Student: The target is an Lrp/AsnC family transcriptional regulator from Alphaproteobacteria, possibly just one domain of it: MVITDKDEELISLLKSNAREPVSSLARKMGVSRSTVQDRLRRLEERGIIAGYALKIGAGFEMSGLRAFVTISAEPGRAVEVAQRLGRFVQVESIHTVSGKFDMVALVRTRSAEDMDRVLDDIGLIAGVTRTESAVILSTKLDRRVAGDGLAGVASA

The starting design is a 65-residue minibinder: MTEEELAEIINNLTAAKLGARSRLFVLRMKGDPEDAGTMRALEDIIERLRGILGRLRARLRRMQQ

Predicted complex (target, then binder):
Amino acid sequence: MVITDKDEELISLLKSNAREPVSSLARKMGVSRSTVQDRLRRLEERGIIAGYALKIGAGFEMSGLRAFVTISAEPGRAVEVAQRLGRFVQVESIHTVSGKFDMVALVRTRSAEDMDRVLDDIGLIAGVTRTESAVILSTKLDRRVAGDGLAGVASA
Amino acid sequence: MTEEELAEIINNLTAAKLGARSRLFVLRMKGDPEDAGTMRALEDIIERLRGILGRLRARLRRMQQ
């Protein structure tokens, strides 16, 4: 899939500020507003821009509980178990791993009661032979989360 | 027993069960054979708390109807 230098420039500007006004984008790129609008439309239609998303600040996101959950499944049932795990909205990620167990999931809930219920429900999934879990007490580093972690305030 | 008292008991037992799960996880990762008895006791406690919490939560739901 081939994109032009102007397409790359537009994408780069939007990566810095996805809410940049079309007039500002046009000025920075040295093109008309209609040209920017046409490029955006085409990039979206082609799926090069798949959508836009919010980043939630680390302080707000940290209000719930998280746990690592290891899952062992009956032989030949790991795909089925992964599909059933994926139906839990509280399951943020599922990873196939090497070693003593088949998968590791990250679970997030609003409360300890919700965590307890979700962990029990995961253990009852048909094909699950064992689960083990540990509640995350604190996160020392998470490069996937933007904001005020260990990096602190950005300097000017 | 009041709704508030029952909710408090449920909260405390939920925290204890989560703590037991986390303790068991750490001991299993450590893998010390001398911890085998402790791990079995934690497994038993977790299972017993699952049953107790199920009954208490059902009771609380009935009080809230």

Where do they meet?

Tutor: The site spans a target helix (A112, E113, M115, D116, R117, L119, D120), strand residues (T70, R130 and E132 to V135) and a loop (K100, F101). The binder's first helix lies across the target's helix and strand, while its second brings arginines to the target's helix. Every structure and effect here is a prediction, with no binding measurements behind it. Each candidate is compared with the template, the best design so far.

Student: The first candidate has N12Q, R21P, G37E and G54R. Of these binder residues, only R21 has steady contacts, lying against the target's L119 and forming a salt bridge with D120. What happens?

Tutor: Predicted affinity decreases sharply, and the model cannot place the binder reliably. Proline removes the charge and tends to break helices, so R21P is a plausible cause, though the other mutations may contribute.

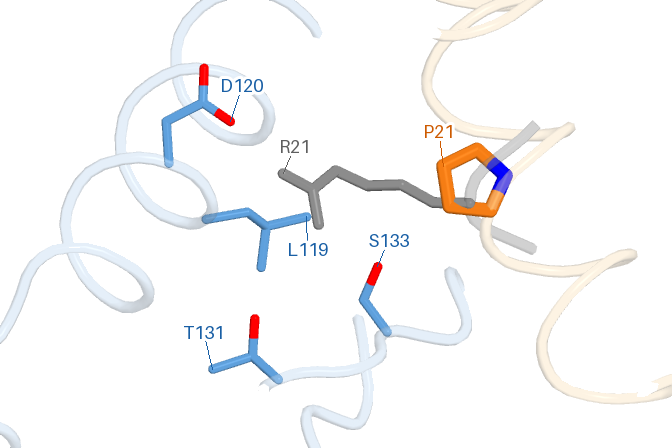
R21P near the target's L119 and D120, with the old side chain gray, the new one orange and target residues blue. Only one of the repeated predictions is pictured each time, with dashes for its possible hydrogen bonds; the text follows the consensus of the predictions, so the two can differ.

Student: What about L18R with L53M? L18 nestles against the target's A112, M115 and V135, and L53 only grazes D116.

Tutor: That is a large predicted loss, with no dependable binding position. The likeliest reason is that arginine forces a charge into a hydrophobic patch suited to leucine.

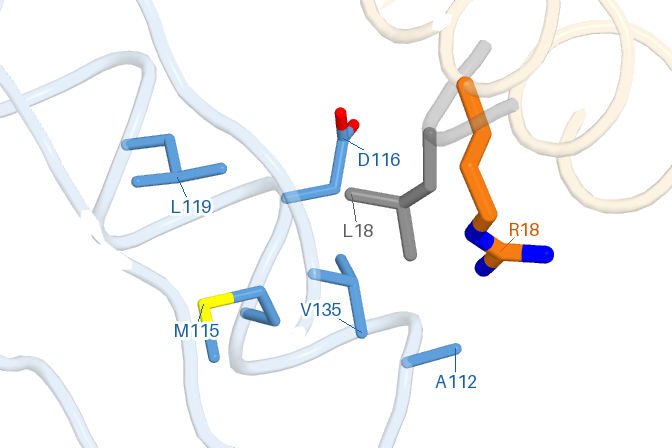
L18R beside the target's A112, M115 and V135.

Student: Next come R21K, R28K, R50Y and R57Q. R21 pairs with the target's D120, R28 with E132, and R57 with E113 and D116, while R50 rests against D120.

Tutor: By the model, this candidate is far less likely to bind, and its placement is uncertain. Lysine keeps the charge but has less reach and fewer hydrogen-bond donors than arginine, while tyrosine and glutamine are neutral. Together they probably weaken the match to the acidic surface.

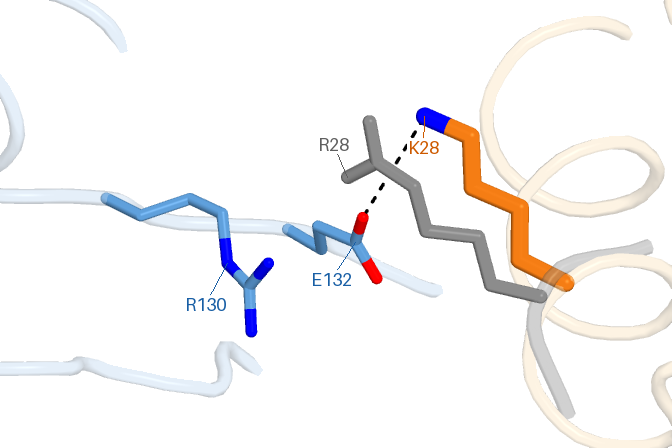
R28K near the target's R130 and E132.

Student: Suppose only R21H and R57M are made, at the arginines bridging to D120 and to E113 and D116?

Tutor: The binder is predicted to bind much more weakly, without a clear docking arrangement. Histidine is short and mostly neutral, and methionine is uncharged, so neither is likely to replace those salt bridges.

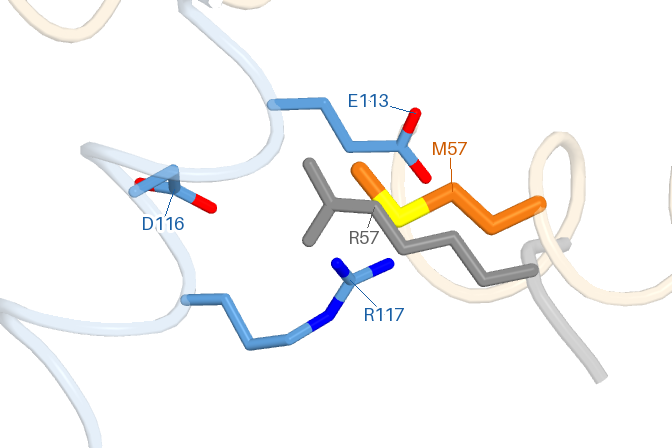
R57M beside the target's E113, D116 and R117.

Student: How about exchanging side chains with F25R and R28F? F25 covers the target's E132, S133 and A134. R28 pairs with E132 but sits near the like-charged R130.

Tutor: Predicted affinity decreases. R25 still touches E132 and S133 but misses A134, as does the binder's S22 now. F28 lies against K100, F101 and E132 and makes a backbone hydrogen bond to K100. Those loop contacts apparently do not repay the lost salt bridge and poorer strand coverage.

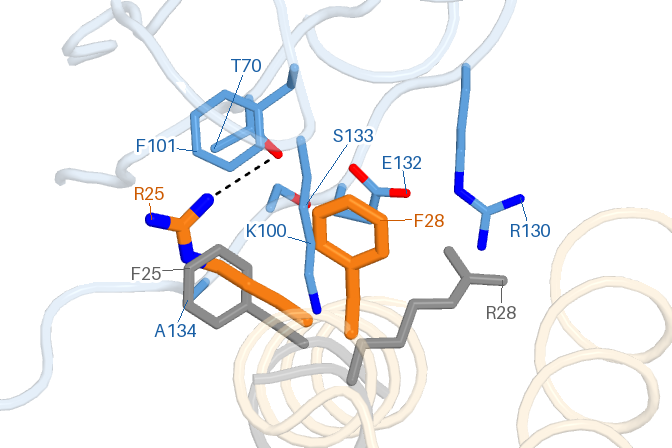
F25R and R28F among the target's K100, F101, E132, S133 and A134.

Student: And N11E with T14I? N11 has no lasting target contact, and T14 touches A112 and D116.

Tutor: The pair gives a predicted gain and becomes the template. I14 keeps both contacts and adds E113, while E11 stays out of the interface. Elsewhere, R28 gains a backbone hydrogen bond to the target's K100, and L18 loses M115. The larger, nonpolar isoleucine may fit the target helix better, although its effect cannot be separated from that of N11E.

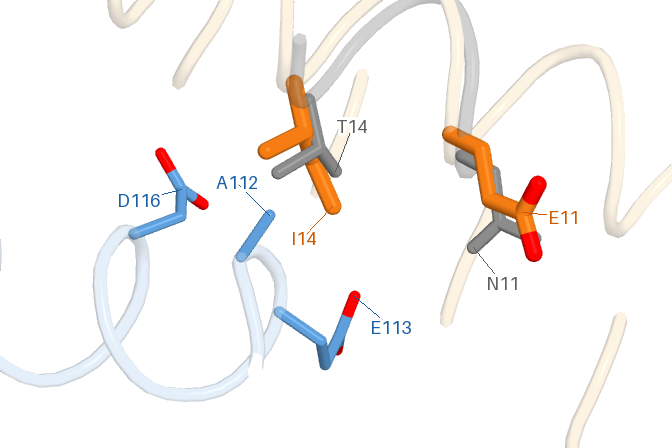
T14I and N11E, with the target's A112, E113 and D116.

Student: The next candidate carries F25T, M29V, R50N and R57Q. In this template, F25 reaches the target's T70 as well as E132 to A134, and M29 touches F101. R50 still rests on D120, and R57 bridges to E113 and D116.

Tutor: A large predicted loss follows, with no trustworthy model of the complex. All the new side chains are shorter and two positive charges vanish, so both packing and charge pairing probably suffer.

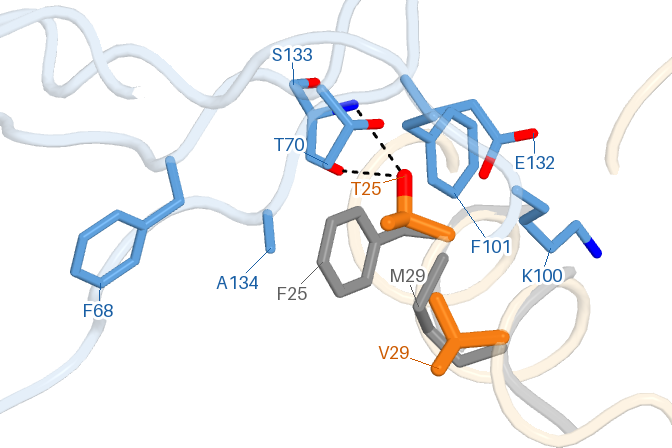
F25T and M29V near the target's T70, F101 and E132 to A134.

Student: What of R21N, S22M, F25I and L53K? Besides R21 at D120, F25 on the strand and L53 skimming D116, these involve S22, which touches A134 and hydrogen-bonds to the backbone of S133 and V135.

Tutor: This one is much less likely to bind, by the model, which finds no convincing placement. Methionine lacks serine's hydroxyl and may crowd the strand. Losing the charge at 21 and the ring at 25 could add to the damage.

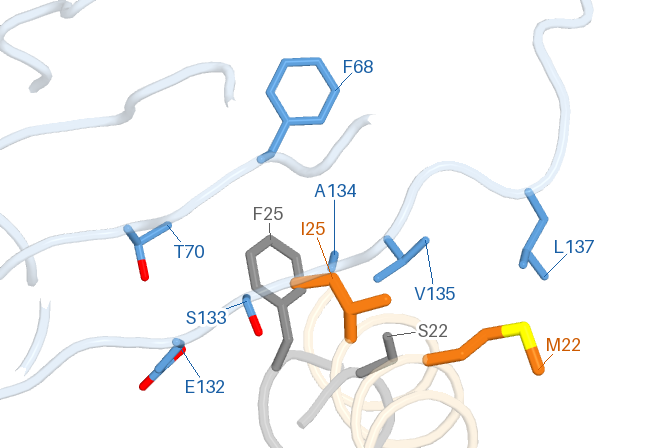
F25I and S22M beside the target's T70 and E132 to V135.

Student: Then L24A and R57Y? L24 just brushes the target's E132. R57 pairs with E113 and D116 and lies against R117.

Tutor: Predicted affinity decreases steeply, leaving the binding mode unresolved. Tyrosine cannot form those salt bridges, which may matter more than easing the repulsion from R117. Trimming L24 could also disturb the binder's own packing.

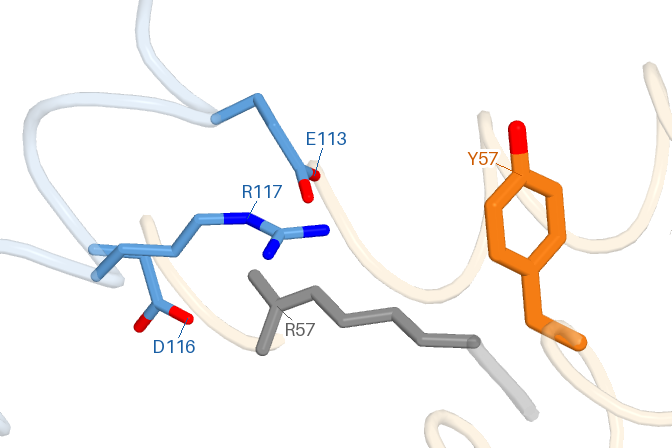
R57Y, laid onto the template's pose, near the target's E113, D116 and R117.

Student: L18M, R21K, F25Y and R50I look mostly conservative. L18 touches A112 and V135, R21 meets L119 and D120, F25 covers the strand, and R50 adjoins D120.

Tutor: The candidate is predicted to bind far more weakly, and no reliable complex emerges. Small changes in shape and polarity at several contact positions may add up, and R50I also removes a charge beside an aspartate.

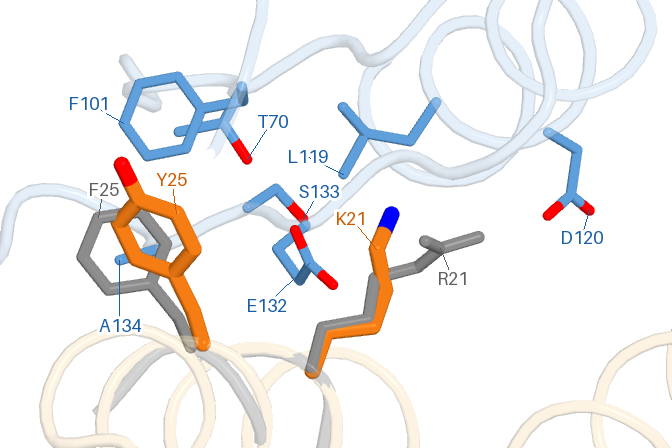
F25Y and R21K, laid onto the template's pose, near the target's T70, L119, D120 and E132 to A134.

Student: What do I14L and R21E do? I14 sits against A112, E113 and D116, and R21 pairs with D120.

Tutor: They bring a large predicted loss and an uncertain placement. Glutamate at 21 would probably repel the target's D120, so this says little about leucine at 14.

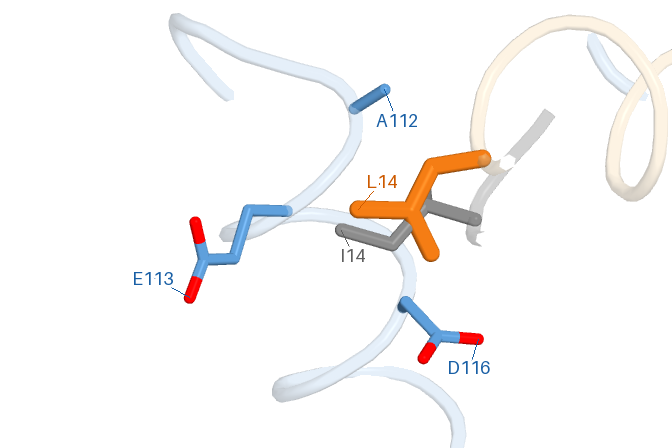
I14L beside the target's A112, E113 and D116.

Student: Now take K17E, S22R, M29E and L53Y. K17 bridges to D116 and D120, S22 bonds to the strand backbone, M29 touches F101, and L53 is at the fringe of D116.

Tutor: By the model, binding is far less likely, with no credible docked structure. E17 would face acidic residues, R22 may be too bulky for serine's place, and E29 would put a charge against an aromatic ring. Any of these could be responsible.

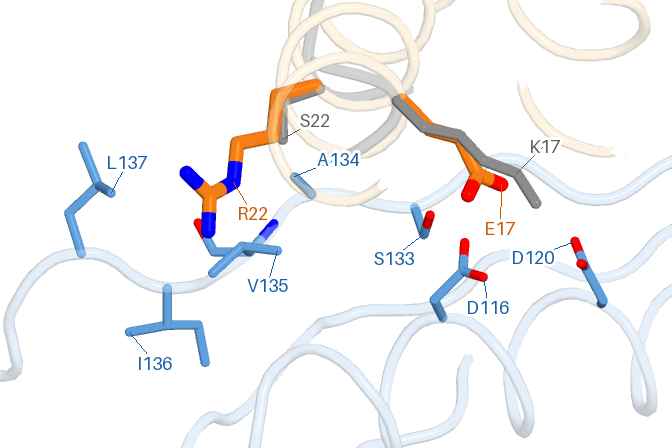
S22R and K17E, laid onto the template's pose, near the target's D116, D120 and S133 to V135.

Student: And G19A, I45E, G51P and R59E, where none of the old residues holds a steady target contact?

Tutor: Predicted affinity increases, and all four pass into the template. The new residues make no steady contacts either. R57 now also lies against the target's E113, and R28 loses its hydrogen bond to K100. These shifts do not clearly explain the result. Alanine may stabilize the first helix, but proline usually strains a helix, and no single mutation can be credited.

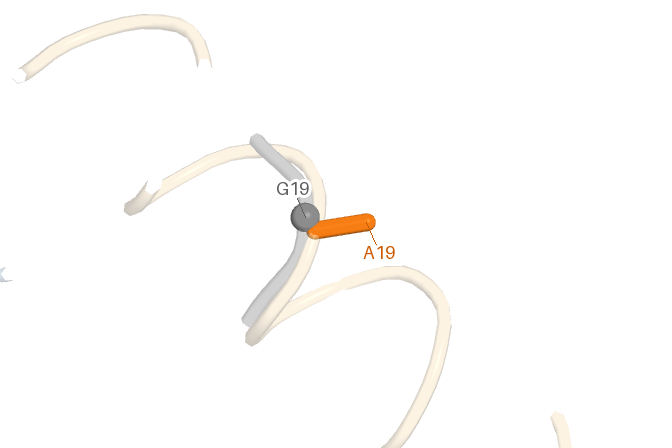
G19A, with no target residue close enough to be drawn.

Student: What about R21K with A36E? R21 contacts L119 and D120, while A36 has no stable partner on the target.

Tutor: The candidate is predicted to bind more weakly. K21 keeps the salt bridge to D120 but loses L119, and E36 makes no steady contact. The binder's L18 regains M115, while M29 loses F101. This suggests that arginine supplies packing as well as charge, though A36E may play a part.

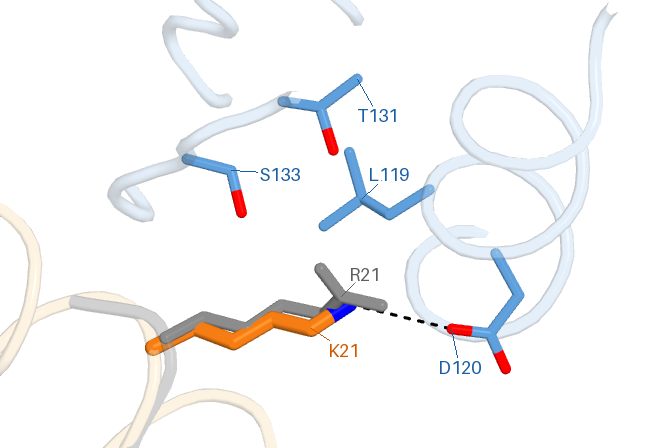
R21K near the target's L119 and D120.

Student: Consider R21L and R50F. Both arginines contact the target's D120, and R21 also touches L119.

Tutor: The predicted loss is large, and the model settles on no firm position. Leucine might suit L119, but the pair replaces positive neighbors of D120 with greasy ones, probably leaving its charge poorly compensated.

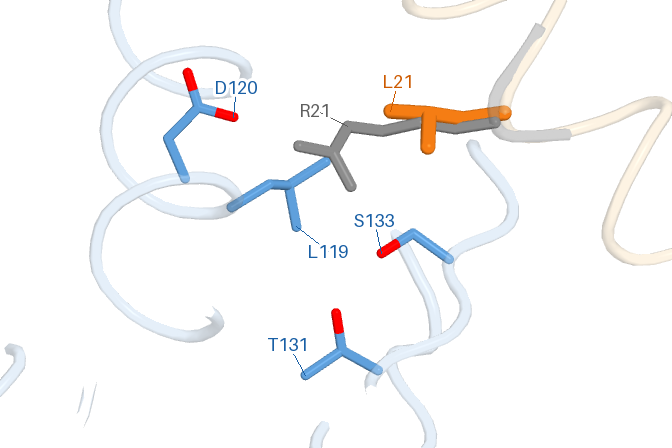
R21L beside the target's L119 and D120.

Student: How do I14T, S22A, M29E and E43R fare? I14 touches A112, E113 and D116, S22 bonds to the V135 backbone, M29 meets F101, and E43 forms a salt bridge with the target's R130.

Tutor: Predicted affinity decreases greatly. T14 keeps only A112, A22 loses the hydrogen bond and merely skims the strand, and E29 hardly reaches F101. R43 pairs with E132 but sits near the like-charged R130, and R57 loses its packing against R117. The interface seems to loosen in several places at once.

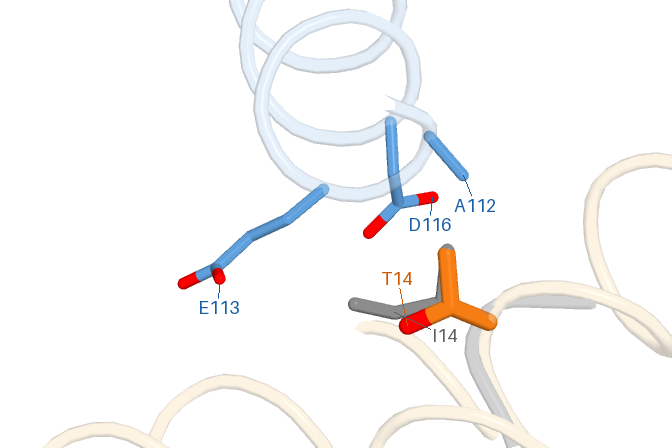
I14T near the target's A112, E113 and D116.

Student: Which design is best overall?

Tutor: The one carrying N11E, T14I, G19A, I45E, G51P and R59E. It has a confidently modelled interface and is predicted to bind much more tightly than the start: MTEEELAEIIENLIAAKLAARSRLFVLRMKGDPEDAGTMRALEDEIERLRPILGRLRAELRRMQQ

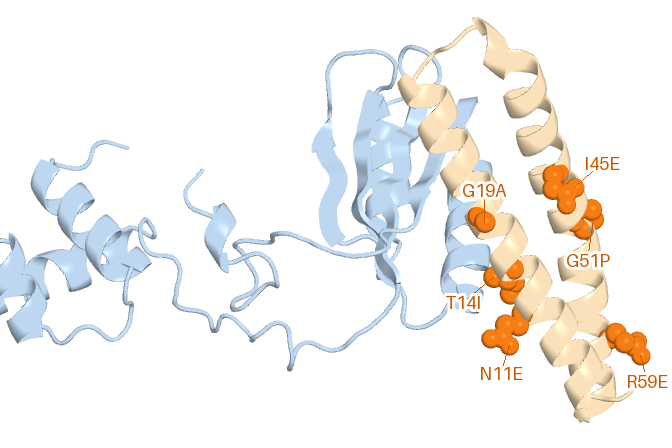
The final complex, with the target pale blue, the binder pale orange and side chains that differ from the start as orange spheres.

Student: So what does this target want from a binder?

Tutor: The predictions favor positive side chains facing its acidic residues: the binder's K17, R21, R50 and R57 toward E113, D116 and D120, and R28 toward E132. At 21 they favor arginine, which also reaches L119, while the acidic E43 complements the target's R130. They favor nonpolar contact from I14 and L18 around A112 and V135, F25 over the strand and M29 against F101, with a small hydrogen-bond donor, S22, at the V135 backbone.

They argue against neutralizing or reversing those charges, putting charge at 18 or 29, crowding 22, and giving up the ring at 25. Since the mutations always come in groups, each of these preferences remains an inference.